Designing a minibinder against spider prefoldin subunit 2

Our target is prefoldin subunit 2 from Araneidae, the orb-weaver spiders, part of a chaperone complex that handles newly made proteins. The site is the exposed edge of a pair of strands, together with the helices beside them.

Target sequence: MSSDNRNYSRQEVKKKFELLRQTQRQLYAEMANAEVQLSDYREVLWALKNSDPAAKCFYSQPGVLVQRTVEEIFPIVVLDKEKLENEIEKLRLRIEEKSREVEQFRATFNIQFLSEEQSQAI

The 79-residue starting binder: SSEEELERLLRELKKLLEEIRENPDENKTIILVLQVSDEEAIEEVLEIVREFLKKAPGYRVIVFFPGGKAAVVVKPKGQ

Every structure here is modeled, so each effect on binding is a prediction and not a measurement.

At the start, the binder's first strand pairs with the target's edge, its Ile31 and Val33 forming backbone hydrogen bonds to target Lys56, Phe58 and Ser60. On one side, the binder's first helix covers target Phe58 and Leu65. On the other, its remaining strands meet the target helix running through Asp40, Val44 and Ala47. Each trial edits the best design so far, which we call the reference.

Trial 1, D25P+I31Y+I62V, ranks worse than the start. The model cannot place this variant reliably, so we have only the old contacts to go on. Proline gives up the charge that binder Asp25 pairs with target Lys56, tyrosine brings bulk and a hydroxyl toward target Leu48 and Cys57, and valine shortens the side chain against target Ala47. Any of these could matter.

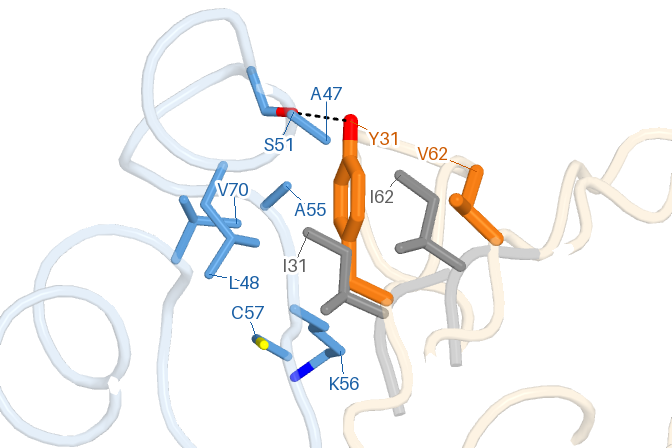
I31Y and I62V near target Ala47, Leu48 and Cys57, with old side chains gray, new ones orange and target residues blue. Only one of the repeated predictions is pictured each time, with dashes for its possible hydrogen bonds; some don't hold up in repeat predictions, and the text doesn't count them.

Trial 2, I31F+Q35H+P66V, comes out ahead in the prediction and becomes the reference. Binder Phe31 keeps the strand pairing and reaches beyond target Leu48 and Cys57 to Ser51, Ala55 and Val70. In the binder's loops, His35 lies against target Tyr59 and hydrogen-bonds to Tyr41 and Ser60, while Val66 rests on Tyr41, which proline only grazed. Some contacts elsewhere come and go. Fuller coverage plausibly helps, but we cannot divide the credit.

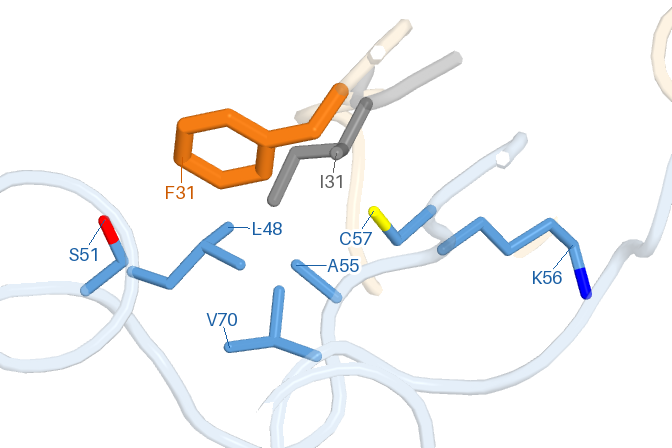
I31F among target Leu48, Ser51, Ala55, Cys57 and Val70.

With T29Q+L32I, trial 3 ranks far lower, and its binding mode is uncertain. Both positions lie on the binder's pairing strand, where Thr29 brushes target Ala55 and Lys56, and Leu32 leans on Phe58. Longer or differently branched side chains may fit poorly here, though neither edit is tested alone.

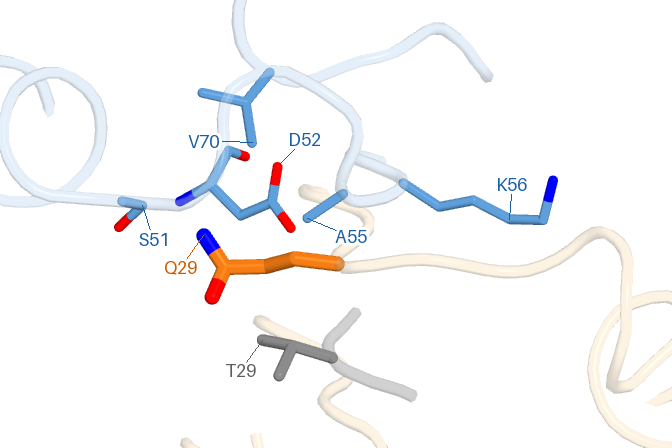
T29Q overlaid on the reference pose, near target Asp52, Ala55 and Lys56.

Trial 4 combines L13S+D25K+F31M and underperforms badly in silico, with no dependable complex to inspect. Serine removes a hydrophobic helix contact with target Phe58 and Leu65. Lysine puts a positive charge where the binder had a salt bridge to target Lys56, and methionine replaces the ring at 31 with a flexible chain. All are plausible costs.

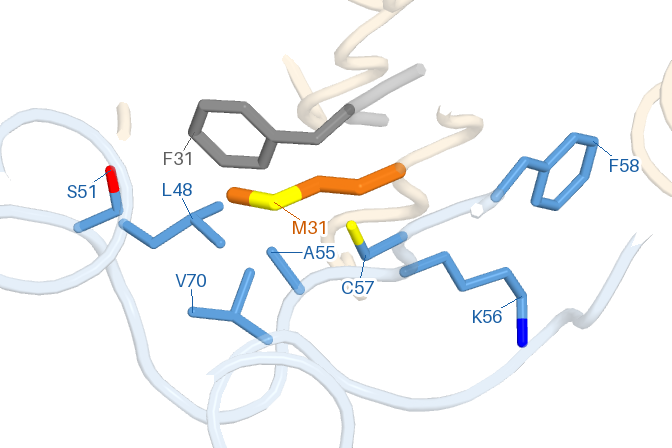
F31M overlaid on the reference pose, among target Leu48, Cys57 and Val70.

In trial 5, T29I+I30T ranks far worse. This swaps a polar and a hydrophobic neighbor on the binder's first strand, and the model no longer settles on a placement. The original residues only skim target Ala55 and Lys56, so their contacts do not explain so large a drop.

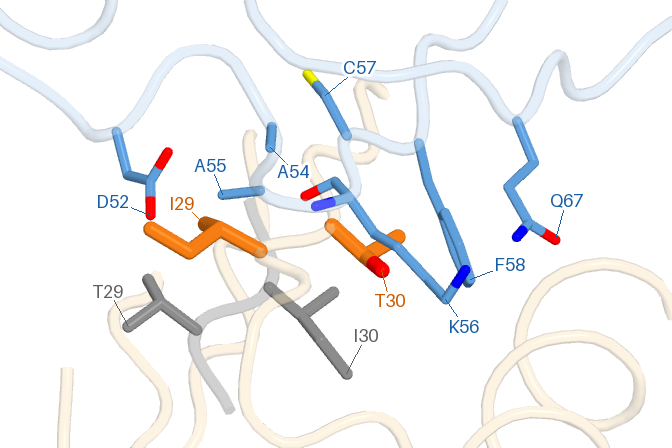
T29I and I30T overlaid on the reference pose, beside target Ala55, Lys56 and Phe58.

Trial 6, I20K+F31Y+L32Q, comes out behind in the prediction. The binder adopts a different pose. Its Tyr31 now sits against target Asp40 and Val44, without the old backbone pairing, while Lys20 and Gln32 find no lasting partner. Both replace hydrophobic residues that covered target Phe58, so that surface may be poorly served by polar side chains.

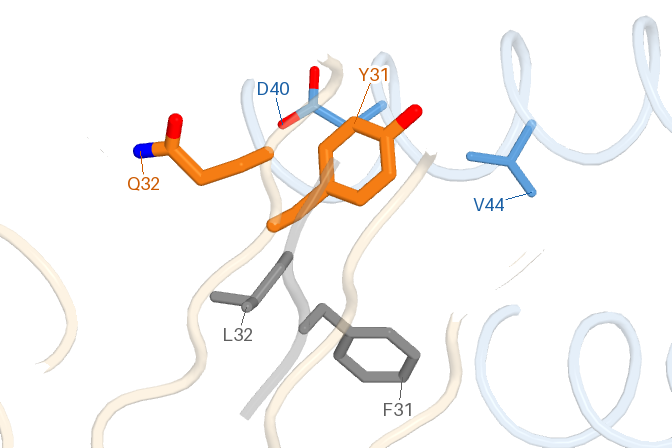
F31Y and L32Q with target Asp40 and Val44, the reference binder overlaid on the variant's pose.

Trial 7 makes the single edit L9Q and ranks far lower. Binder Leu9, on the first helix, rests against target Leu65, and with glutamine there the docking becomes unreliable. The likely lesson is that a polar amide is a poor substitute in a contact between two leucines.

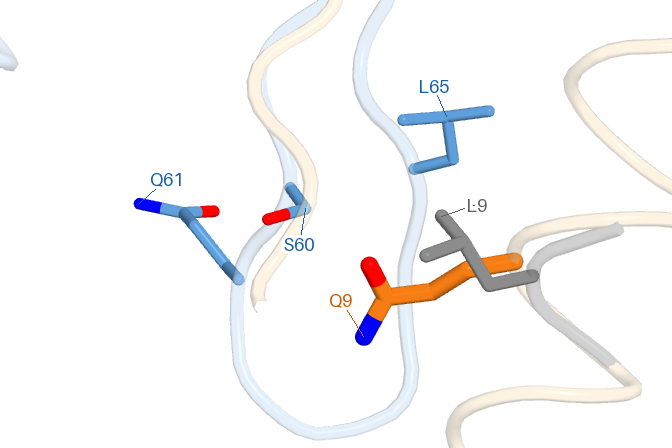
L9Q overlaid on the reference pose, near target Ser60, Gln61 and Leu65.

I62R, in trial 8, also underperforms by a wide margin in silico. Ile62, on the binder's second strand, has no persistent target contact in the reference, and the variant gives no trustworthy pose. Lost contacts cannot explain this. Perhaps a long, charged side chain disturbs the binder's own packing.

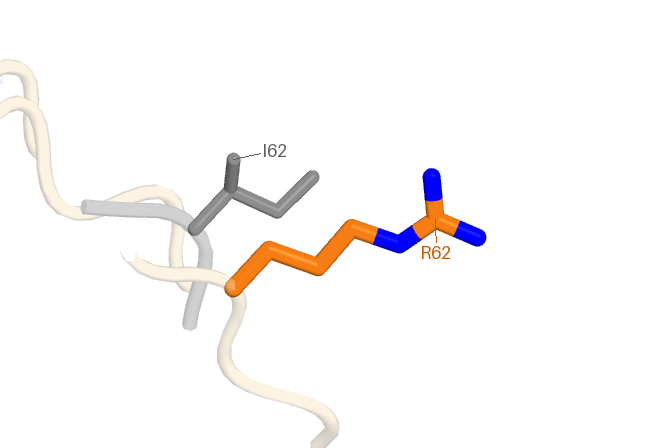
I62R overlaid on the reference pose, with no target residue close enough to draw.

Trial 9 takes T29I by itself, and it ranks far worse, again without a reliable placement. So this edit is enough to do damage without I30T. Threonine's faint contact with target Ala55 and Lys56 hardly tells us why, but its small size or its hydroxyl may suit the beginning of the binder's strand.

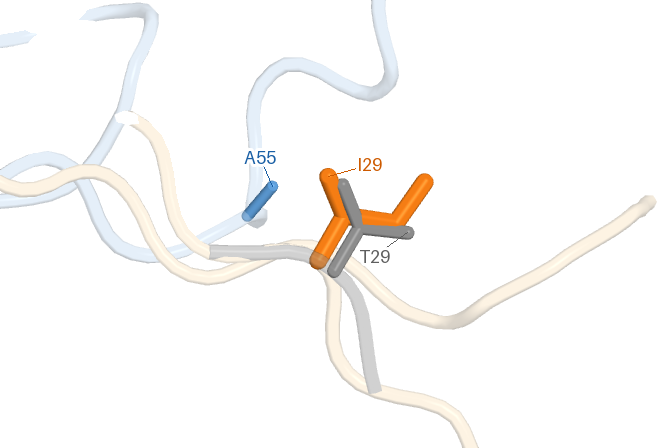
T29I overlaid on the reference pose, next to target Ala55.

Trial 10, E12V+F31I+F64L, ranks about level with the reference and is not carried forward. On the binder's helix, Val12 meets target Leu65 as glutamate did. Binder Ile31 keeps the backbone pairing but retreats to target Leu48 and Cys57, and Leu64 holds Val44 and Ala47 while losing Glu43. Binder Thr29 moves against target Ala55. Neither ring seems indispensable, although gains and losses could be canceling.

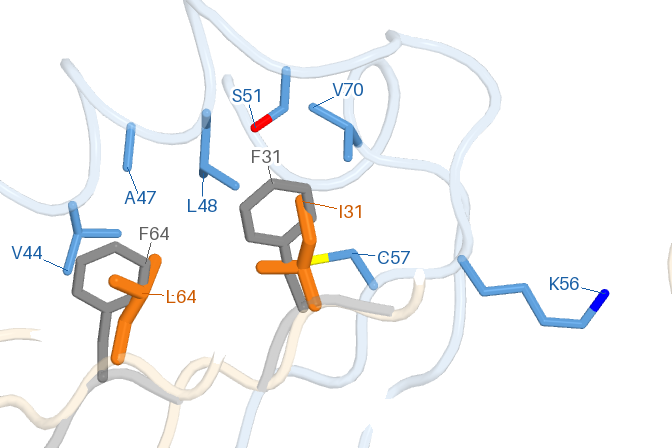
F31I and F64L beside target Val44, Ala47, Leu48 and Cys57.

For trial 11, E3R+D25N+N27A, the design comes out far behind in the prediction, and its position on the target is unresolved. Binder Glu3 had no regular partner, but the other edits alter the loop before the pairing strand. Asparagine at 25 cannot form the salt bridge to target Lys56, and alanine at 27 cannot make the side-chain hydrogen bond to Asp52. Losing these polar anchors is a reasonable suspect.

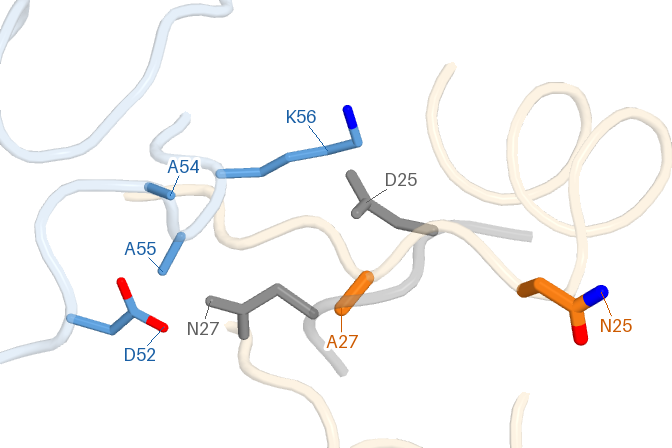
N27A and D25N overlaid on the reference pose, near target Asp52, Ala55 and Lys56.

Trial 12, L32V, ranks far better and gives us a new reference. Valine still touches target Phe58, while binder Ile30 regains contact with that ring and binder Leu16 reaches target Gln67. Valine favors strands, and its smaller size may let its neighbors settle closer. Isoleucine also favors strands, yet appeared in a much poorer variant, so size may matter more, with the caveat that T29Q accompanied it.

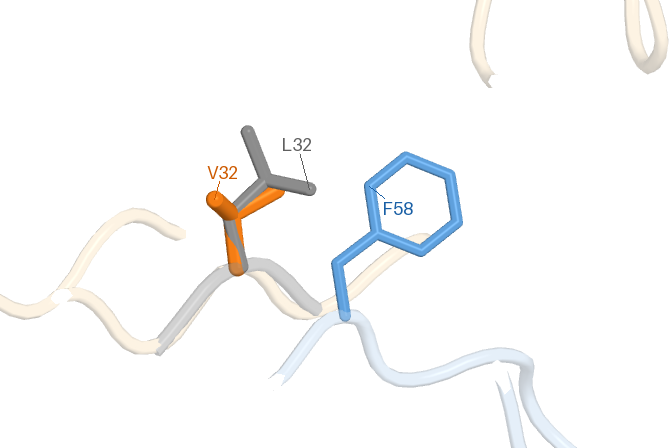
L32V against target Phe58.

With R8M+V33I, trial 13 outperforms the reference in silico, and both edits are kept. Where the helix's Arg8 only grazed target Gly63, methionine lies against Gly63 and Val64. On the binder's strand, Ile33 preserves the backbone bonds and extends its contacts from target Val44 and Tyr59 to Leu48 and Cys57. Either edit could help by burying more nonpolar surface.

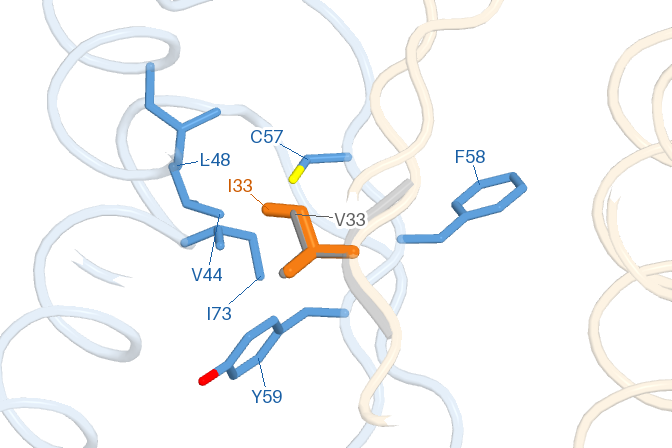
V33I among target Val44, Leu48, Cys57 and Tyr59.

Trial 14, L16Y+H35D, ranks far lower, leaving no credible pose. Binder Leu16 fits against target Phe58, Leu65 and Gln67, where tyrosine may be too bulky. Aspartate at 35 replaces the ring that lay on target Tyr59 and bonded to Tyr41 and Ser60 with a short, charged group. We cannot tell which costs more.

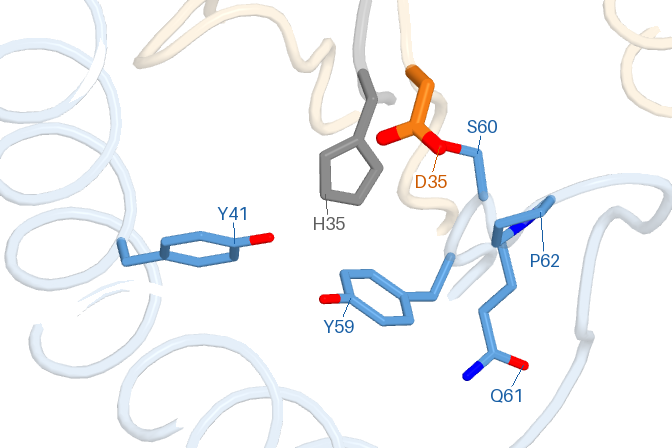
H35D overlaid on the reference pose, near target Tyr41, Tyr59 and Ser60.

In trial 15, I20L+F31H+G68A ranks higher and takes over as the reference. Binder His31 retains the strand pairing and the contacts with target Leu48, Cys57 and Val70, loses Ala55, and adds a hydrogen bond to Ser51. That seems to suit a hydrophobic pocket with a polar rim. Binder Ala68 and Lys69 gain backbone hydrogen bonds to target Asp40, while the helix's Leu20 keeps Lys56 but leaves Phe58. The gain belongs to the combination.

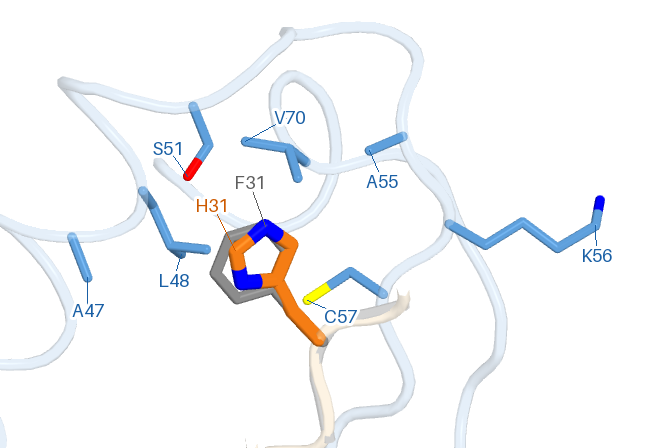
F31H among target Leu48, Ser51, Cys57 and Val70.

Trial 16, L9N+H35F+A71I, underperforms sharply in silico, and the model cannot dock it with confidence. Asparagine puts a polar group opposite target Leu65, echoing L9Q. Phenylalanine keeps a ring at binder position 35 but cannot make histidine's side-chain hydrogen bonds. Isoleucine adds bulk on the third strand, where alanine just brushed target Glu43. The individual effects remain unknown.

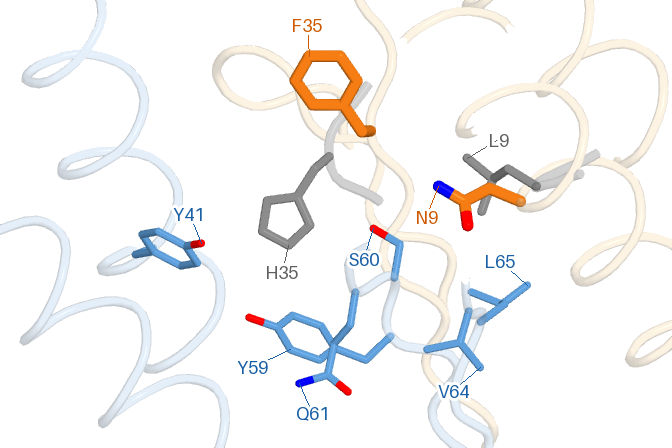
H35F and L9N overlaid on the reference pose, near target Tyr41, Tyr59, Ser60 and Leu65.

The best design overall is the one from trial 15. It carries R8M+I20L+I31H+L32V+V33I+Q35H+P66V+G68A, has a confidently modeled interface, and ranks far better than the start in the prediction.

Final sequence: SSEEELEMLLRELKKLLEELRENPDENKTIHVILHVSDEEAIEEVLEIVREFLKKAPGYRVIVFFVGAKAAVVVKPKGQ

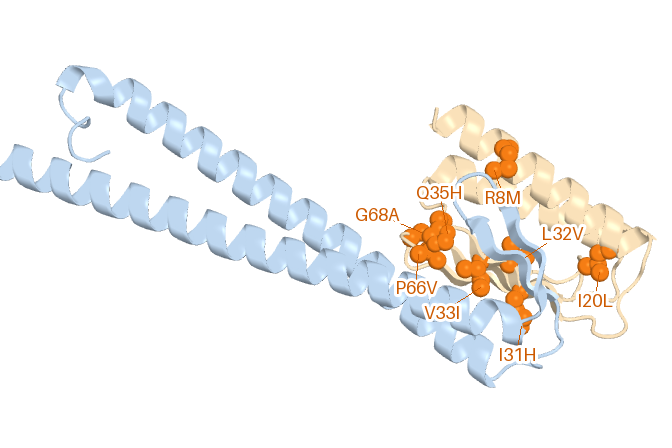
The final complex, with the target pale blue, the binder pale orange and side chains that differ from the start as orange spheres.

So what does this target want? The predictions favor a binder strand that pairs with the backbone of target Lys56, Phe58 and Ser60. Along that strand, they favor a compact valine at binder position 32 against Phe58, the clearest gain from a single edit. With support only from combined edits, they also favor isoleucine at 33 facing target Val44 and Leu48, histidine at 31 reaching Ser51, and histidine at 35 bonding to Tyr41 and Ser60.

Around the strand, the favored design covers target Phe58 and Leu65 with binder leucines 9, 13 and 16. Its Asp25 and Asn27 answer target Lys56 and Asp52, its Phe64 and Val66 lie along the target helix, and the backbone of its residues 67 to 69 bonds to target Asp40.

The predictions argue against glutamine at binder position 9, isoleucine at 29 and arginine at 62, each costly alone, and the latter two warn that residues with little target contact can still matter. More tentatively, they discourage polar groups over target Phe58, tyrosine at binder position 31, and removing the charge of binder Asp25 or the hydrogen bonds of His35.